Editing a minibinder against FlgC

The target was the bacterial flagellar basal-body rod protein FlgC.

Target sequence: MSYFDILKIASTGLSAQRIRINVISSNLANANTTRTEDGTPYQKREVIFRTILDGELRGGVRVEKVVRDEKPPILKYEPGHPDANEEGYVAYPNINPIEEMVNMLEASRSYEANVTVLNTAKQLALKALEIGRA

Starting binder sequence: NDLEEFVDAVDELDETISDFDDITEDILEYLEEIRDDDDPDDDEYDDVIERFTRSAAPYQSILNSEIDELEDLIEELEE

Predicted complex (target, then binder):
Amino acid sequence: MSYFDILKIASTGLSAQRIRINVISSNLANANTTRTEDGTPYQKREVIFRTILDGELRGGVRVEKVVRDEKPPILKYEPGHPDANEEGYVAYPNINPIEEMVNMLEASRSYEANVTVLNTAKQLALKALEIGRA
Amino acid sequence: NDLEEFVDAVDELDETISDFDDITEDILEYLEEIRDDDDPDDDEYDDVIERFTRSAAPYQSILNSEIDELEDLIEELEE
């Protein structure tokens, strides 16, 4: 396992968590979006991860896909709402903000783990630069 | 040079992640206090989302930019 393999493995972790955080942020920002462009409420997105099993990046992580959660919307009685149906109910996205924030914290802590690897690589690079200047 | 840029990029990312983690943890603690309430109002959740958007979400844009820069620098170092 080379020095650059270690950097690339950490980079796969950062990229995966970046996508996860982007998805979580979108879910949070749209937790009350009752009407999207197609006239339906926002659907929660979920990220599916896969461990890289082969090659130089073995042990790294990648995002396999981003999917829409098919949970039914939550109905609230708000007859004055512009998106209320004939019975006075509005369909809200089925998004639990606490779950999204827990996932956000988990993603943040995965960042820290990957940055710890990068800090070690940084110290090795600084030592190499110092030797080259000596 | 690419090595010095790599060092700077790691330092910037480390600081941004630390700040983002602190904000996220504070907001999660607040959400957990709301959940421990027997019947939290929907407005309380909206307040937390607004607080998160105001405080934490801007760091996400900074993180995305810093990670993109770091990935480019890693590729340049290998070459």

All structures and binding changes here were computed predictions, not laboratory measurements.

The first variant was Asp21Thr + Ser61Ala. Binder Asp21 hydrogen-bonded to target Ser108 but sat near the like-charged Glu112, while Ser61 had no steady contact. For this variant, predicted binding improved, and it became the running best. Thr21 lay against both target residues and hydrogen-bonded to Glu112, while Ala61 stayed out of contact. Relief of charge repulsion was the likely reason, although neither edit was tested alone.

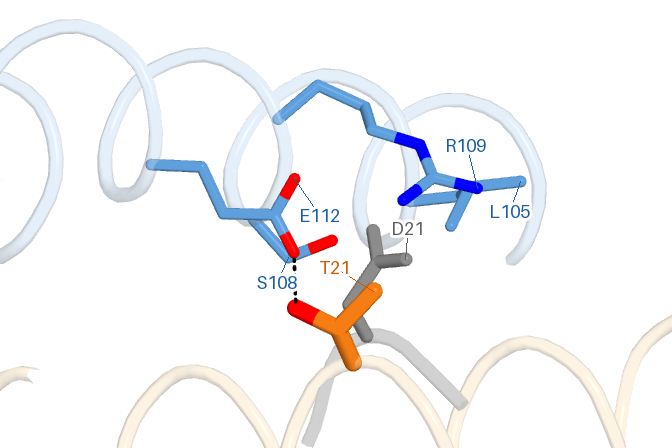
Asp21Thr near target Ser108 and Glu112, with the old side chain gray, the new one orange and target residues blue. Here and below, any dashes link polar atoms that lie close in one sampled model; the text goes by what most predictions agree on, which may be fewer bonds.

Next came Ile17Phe + Glu71Trp. Binder Ile17 touched target Tyr111, Glu112 and Val115, and Glu71 had hydrogen bonds to Ser11 and Ser15 and a salt bridge to Arg18. The predicted effect on binding was unfavorable, so the pair was dropped. Phe17 traded Val115 for Ser108, Trp71 merely rested on Lys8 and Ser11, and binder Thr21 lost its bond to Glu112. Added bulk or lost polar bonds could have been responsible.

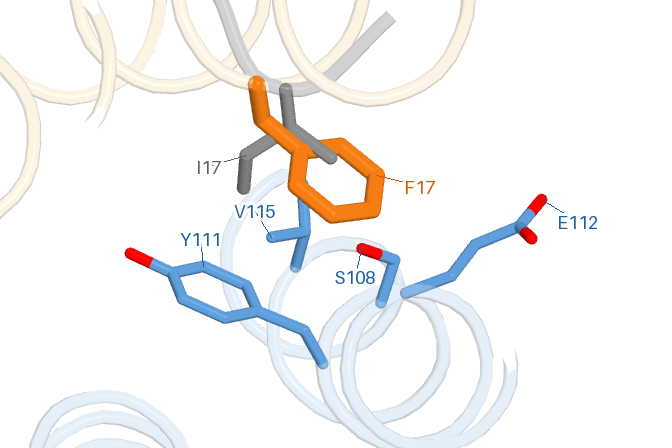
Ile17Phe with target Ser108, Tyr111, Glu112 and Val115.

Asp68Asn neutralized a binder residue that formed a salt bridge with target Arg18. From what the model said, it likely had no effect on binding, and it was not kept. Asn68 still hydrogen-bonded to Arg18, which suggested that a neutral polar group could stand in for the charge.

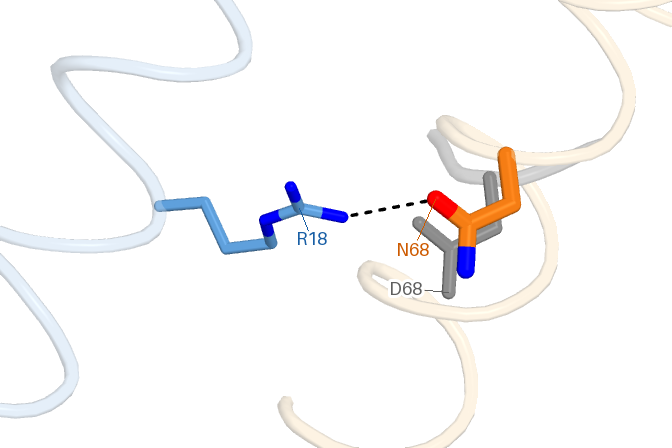
Asp68Asn beside target Arg18.

The next variant was Asn1Arg + Leu28Phe + Phe52Gly + Asn64Gln. In the binder, Asn1 was free, Leu28 touched target Met101, Val102 and Leu105, and Asn64 met Arg18. Phe52 lay against target Ser25, Leu28, Met101 and Met104. Carrying these edits, the binder was predicted to bind worse than the running best, which stood. Gly52 hardly reached the target, Phe28 lost Met101, Gln64 stayed on Arg18 without the backbone hydrogen bond, and Arg1 remained free. Removing a ring from a hydrophobic patch was a plausible cause among several.

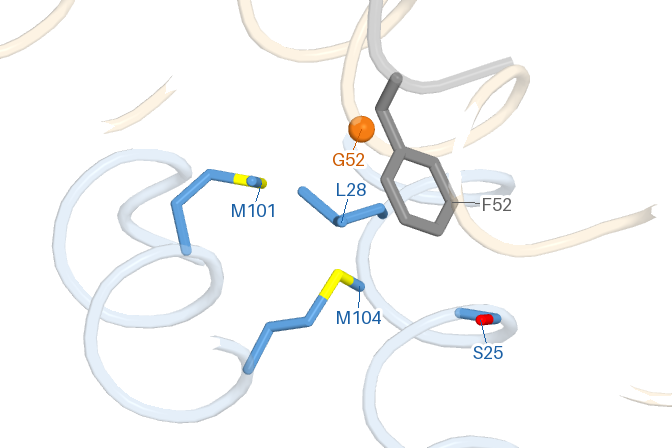
Phe52Gly with target Ser25, Leu28, Met101 and Met104.

Asp68Ile + Glu71Tyr replaced both binder acids that paired with target Arg18, one of which, Glu71, also bonded to Ser11 and Ser15. There was reason to expect weaker binding, and the edits were discarded. Ile68 made no steady contact and Tyr71 only grazed Ser11. Stripping both partners from the arginine probably outweighed anything these less polar side chains offered.

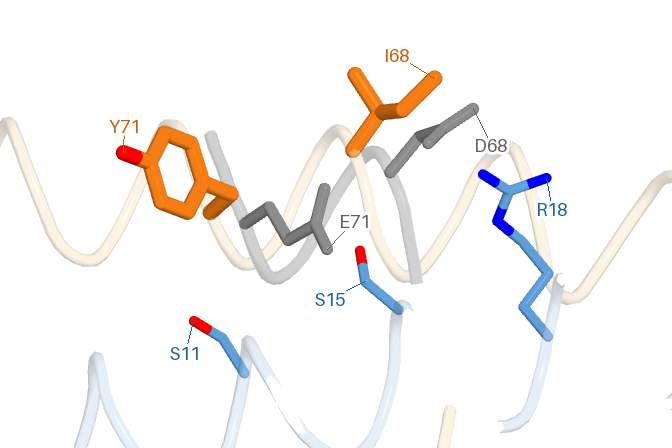
Asp68Ile and Glu71Tyr near target Ser11, Ser15 and Arg18.

Ile67Thr changed a binder residue lying against target Leu14, Arg18 and Tyr111. The variant was predicted to bind far more strongly than the running best and took its place. Thr67 kept the Leu14 contact and hydrogen-bonded to Tyr111. Threonine branches like isoleucine but carries a hydroxyl, so it likely satisfied the tyrosine's own hydroxyl while preserving some packing.

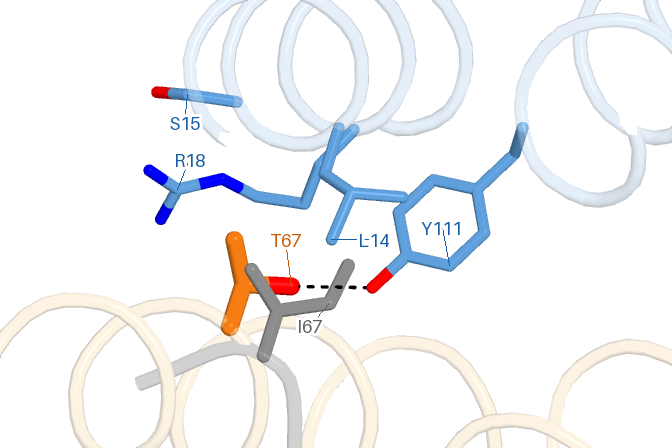
Ile67Thr among target Leu14, Ser15, Arg18 and Tyr111.

Thr24Pro altered a residue in the binder's first helix that rested on target Met104 and Leu105. For this variant, predicted binding deteriorated sharply, and Thr24 was retained. The model could not place the binder with confidence, so no new contacts could be read. Proline lacks the backbone hydrogen-bond donor a helix needs and probably distorted this one.

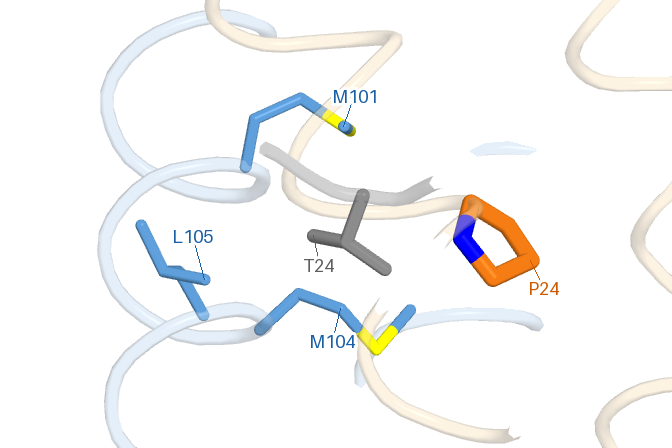
Thr24Pro, laid onto the earlier design's pose, near target Met101, Met104 and Leu105.

Glu78Thr came next. Binder Glu78 touched target Phe4 and formed a salt bridge with Lys8, but also lay near Asp5. The computed effect on binding was favorable, giving a new running best. Thr78 nestled against Phe4, Leu7 and Lys8. Losing the repulsion and adding nonpolar contact apparently more than repaid the lost salt bridge.

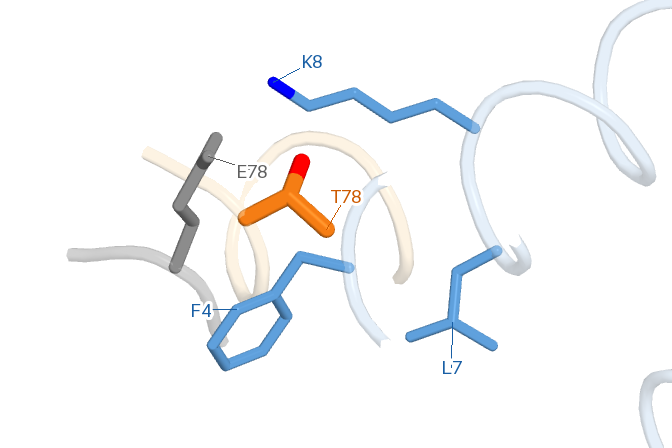
Glu78Thr with target Phe4, Leu7 and Lys8.

The following variant was Leu13Phe + Thr24Ile + Ile27Val + Val48Phe. Binder Leu13 touched target Tyr111 and Val115, Thr24 touched Met101, Met104 and Leu105, and Ile27 and Val48 both met Met101. According to the model, the set likely diminished binding greatly, and it was dropped. Every edited position kept its partners, and Phe13 added Leu14, so the contacts did not explain the loss. Crowding by the larger side chains was one possibility.

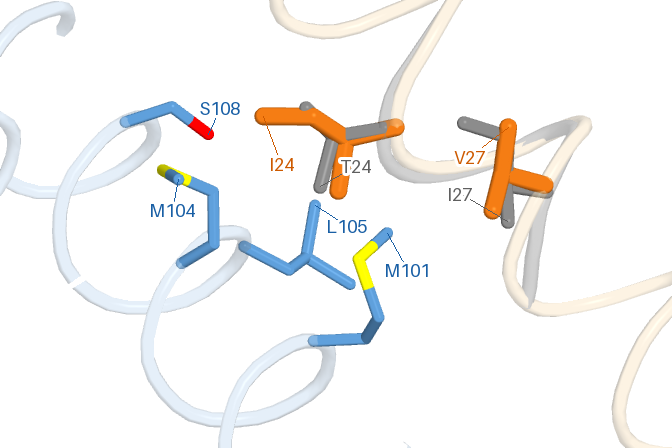
Thr24Ile and Ile27Val near target Met101, Met104, Leu105 and Ser108.

Then came Asp19Gly + Tyr45Ile + Thr53Val + Gln60Ile. Binder Asp19 and Thr53 had no steady contacts, Tyr45 lay on target Asn96, Pro97 and Ile98, and Gln60 touched Ile21 while hydrogen-bonding to Asn22 and Ser25. Carrying these edits, the binder was predicted to bind better than the running best, and all were carried forward. Val53 reached target Leu28 and Ala29, and Ile60 kept only Ile21. Ile45 just brushed Pro97 and Ile98, while Gly19 made no contact. The new hydrophobic packing may have helped, but no edit could be credited alone.

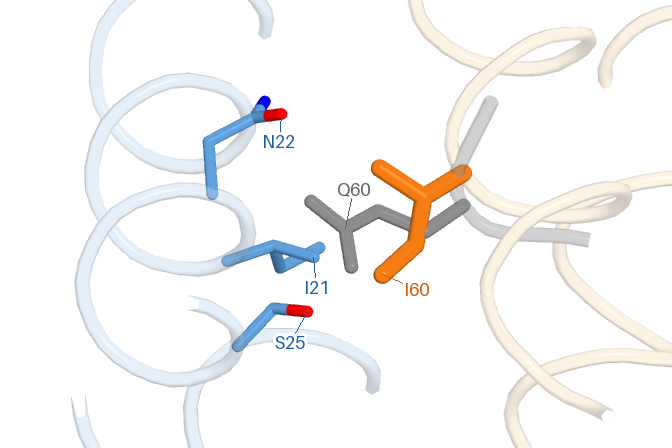
Gln60Ile with target Ile21, Asn22 and Ser25.

Leu13Val + Thr21Lys + Asn64Pro + Thr67Tyr followed. Binder Leu13 touched target Tyr111, Thr21 hydrogen-bonded to Ser108 and Glu112, Asn64 bonded to Arg18 and Asn22, and Thr67 bonded to Tyr111 beside Leu14 and Arg18. There was reason to expect much weaker binding, and the variant was set aside. No reliable bound arrangement emerged. A proline within the second helix and a bulky ring replacing the small Thr67 were both plausible causes.

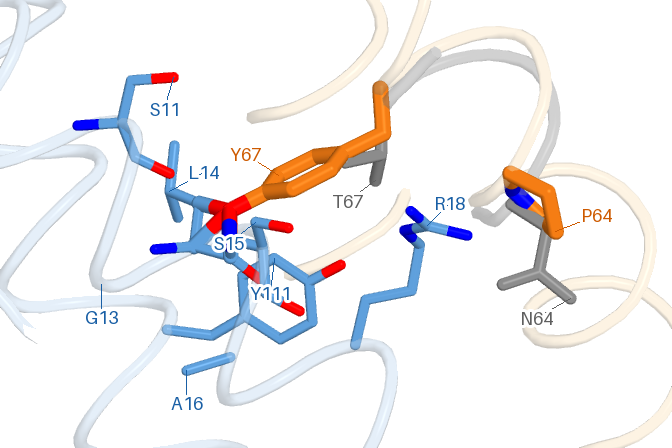
Asn64Pro and Thr67Tyr near target Leu14, Ser15, Arg18 and Tyr111.

Val7Ala shortened a binder side chain touching target Lys122 and Leu126. The variant was predicted to bind about as strongly as the running best and was not adopted. Ala7 kept Lys122 but lost Leu126, a contact that seemingly contributed little.

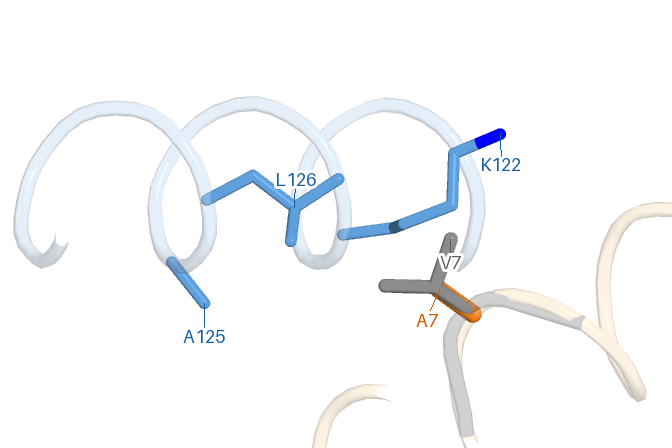
Val7Ala near target Lys122, Ala125 and Leu126.

In Leu3Phe + Ser18Thr, the original binder Leu3 touched target Leu129, and Ser18 only skimmed Glu112. Predicted binding persisted essentially unchanged, so the running best stayed. Phe3 spread across Ala125, Leu126 and Leu129, while Thr18 remained marginal. Losses elsewhere, including the bond from binder Thr21 to target Glu112, may have offset the broader contact.

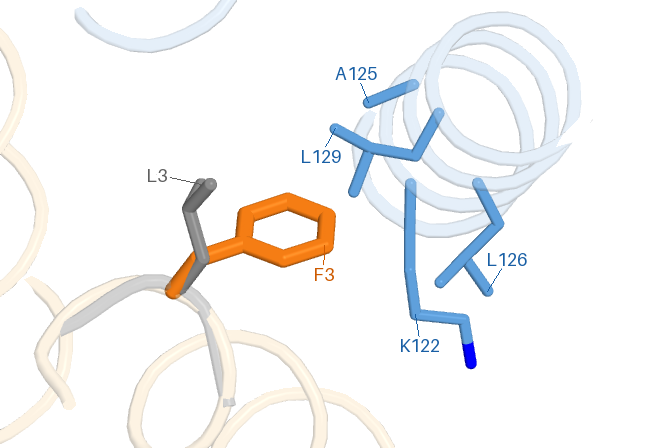
Leu3Phe with target Lys122, Ala125, Leu126 and Leu129.

Leu63Ile reshaped a binder residue resting on target Tyr111. It had no appreciable predicted effect on binding and was not kept. Ile63 held Tyr111 and also reached Arg18, suggesting that either hydrophobic shape fitted here.

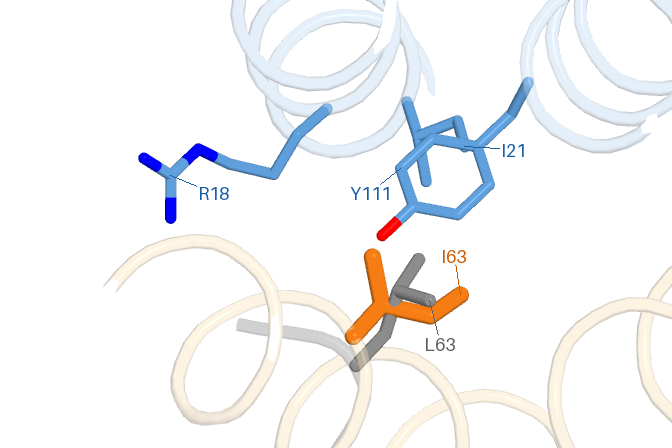
Leu63Ile near target Arg18, Ile21 and Tyr111.

Leu13Thr + Glu71Val changed binder Leu13, on target Tyr111, and Glu71, whose only contact by then was a hydrogen bond to Ser15. From what the model said, the pair likely left binding as it was, and neither edit was retained. Thr13 still met Tyr111, while Val71 scarcely reached Ser11 and Ser15. The serine bond thus seemed dispensable, at least with binder Asp68 still paired to target Arg18.

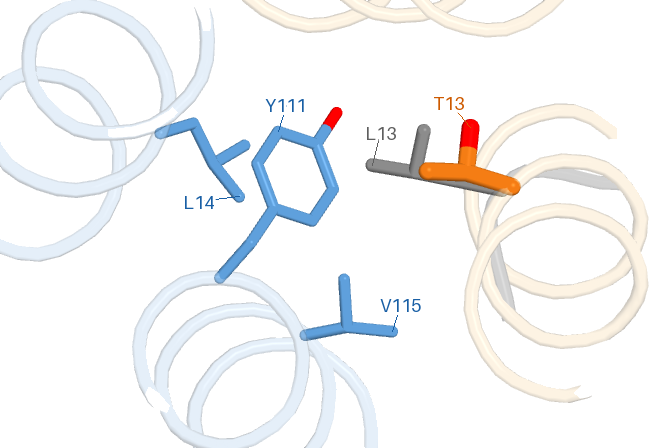
Leu13Thr near target Leu14, Tyr111 and Val115.

Leu63Ile + Glu66Gln revisited binder Leu63, on target Tyr111, together with Glu66, which had no steady contact. Carrying both edits, the binder was predicted to bind like the running best, which remained in place. Ile63 kept Tyr111 and Gln66 stayed free, so the interface had little apparent reason to change.

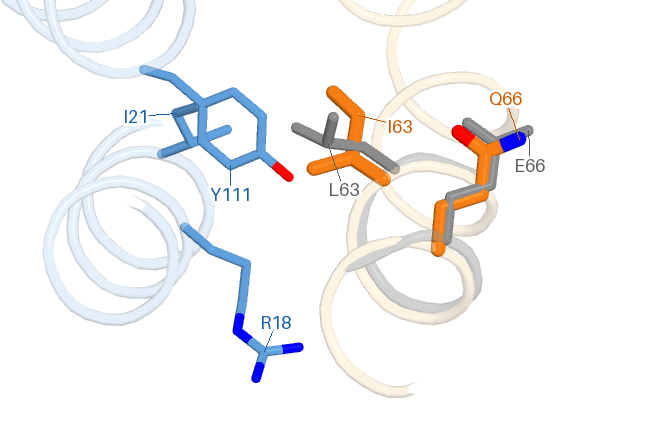
Leu63Ile and Glu66Gln with target Arg18, Ile21 and Tyr111.

Next was Asn1Tyr + Phe52Val. Binder Asn1 only grazed target Leu129, whereas Phe52 covered target Leu28, Met101 and Met104. There was reason to expect far weaker binding, and the pair was discarded. Tyr1 had no steady contact, and Val52 reached only Met101. As with the earlier glycine, losing the ring probably left this patch underfilled, although position 52 was never edited alone.

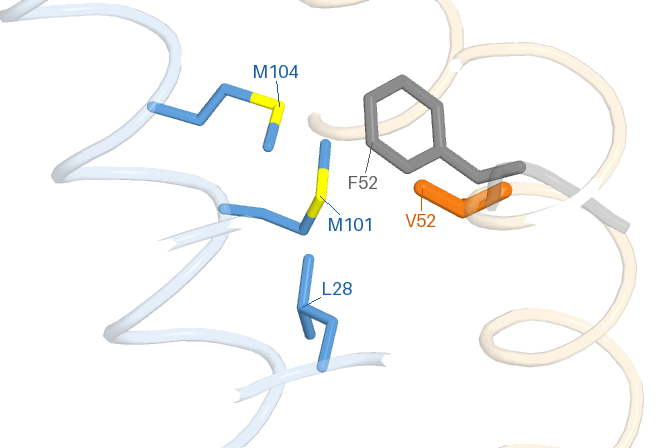
Phe52Val with target Leu28, Met101 and Met104.

Val53Lys + Leu63Ile changed binder Val53, on target Leu28 and Ala29, and Leu63, on Tyr111. The variant was predicted to bind about as strongly as the running best and was not carried forward. Lys53 lost Ala29 but lay along target Leu28 and hydrogen-bonded to its backbone, while Ile63 kept Tyr111. Lysine's long carbon chain and that bond likely substituted for the valine.

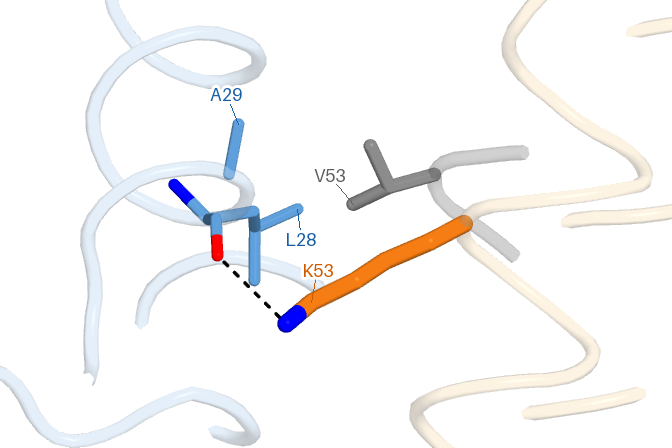
Val53Lys beside target Leu28 and Ala29.

Another variant was Val7Ala + Leu13Phe + Ser18Thr + Phe20Leu. Binder Val7 touched target Lys122 and Leu126, Leu13 touched Tyr111, Ser18 skimmed Glu112, and Phe20 lay against Ile21, Met104 and Ser108. Predicted binding deteriorated greatly, and the running best stood. Leu20 hardly reached its partners, Phe13 added Leu14 and Val115, Ala7 lost Leu126, and Thr18 stayed marginal. Binder Asp14 also lost its hydrogen bond to target Asn119. Val7Ala and Ser18Thr had appeared harmless earlier, so suspicion fell on the smaller residue at 20, the larger one at 13, or both.

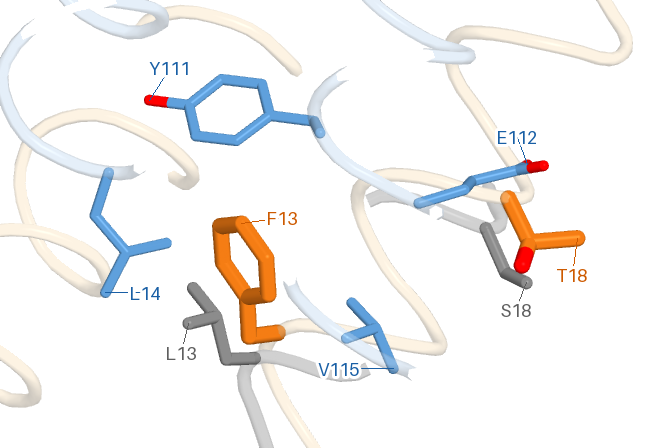
Leu13Phe and Ser18Thr near target Leu14, Tyr111, Glu112 and Val115.

The overall best design carried Asp19Gly + Asp21Thr + Tyr45Ile + Thr53Val + Gln60Ile + Ser61Ala + Ile67Thr + Glu78Thr. It was predicted to bind far better than the starting design, with a confidently modelled interface.

Final binder sequence: NDLEEFVDAVDELDETISGFTDITEDILEYLEEIRDDDDPDDDEIDDVIERFVRSAAPYIAILNSETDELEDLIEELTE

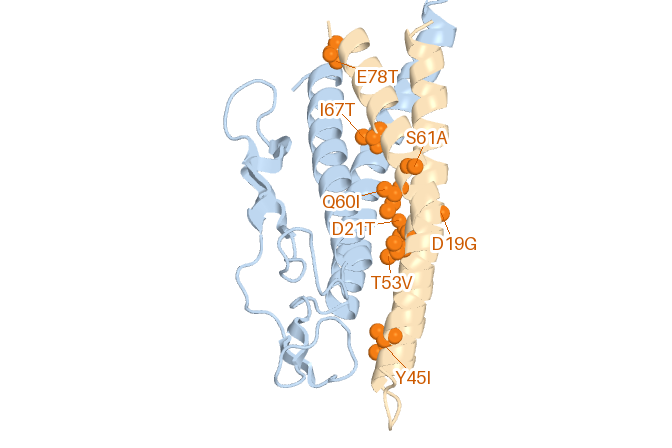
The final complex, with the target pale blue, the binder pale orange and side chains differing from the start as orange spheres.

Overall, the predictions favored two intact helices presenting a largely hydrophobic face to FlgC. Binder Phe20 and Phe52 covered the patch formed by target Ile21, Leu28, Met101 and Met104, and every variant that shrank either ring fared worse, though always alongside other edits. Binder Thr24, Ile27, Leu28, Leu31 and Ile49 extended this packing around target Met101 and Leu105, while Phe6 and Val10 covered Leu118 and Lys122.

At selected sites, the predictions favored small, neutral polar side chains. The clearest was threonine at binder position 67, bonding to target Tyr111. Threonine was also preferred at 78 and, with less certainty, at 21, each time replacing an acid that lay near a target acid. Target Arg18 seemed to want a polar partner, and either Asp or Asn served at binder position 68. Positions 3, 7, 53 and 63 tolerated the alternatives tried.

The predictions argued against proline within either helix and against removing both partners of target Arg18. They also cautioned against new aromatic bulk at binder positions 13, 17, 48, 67 and 71, although those edits were tested only in combination.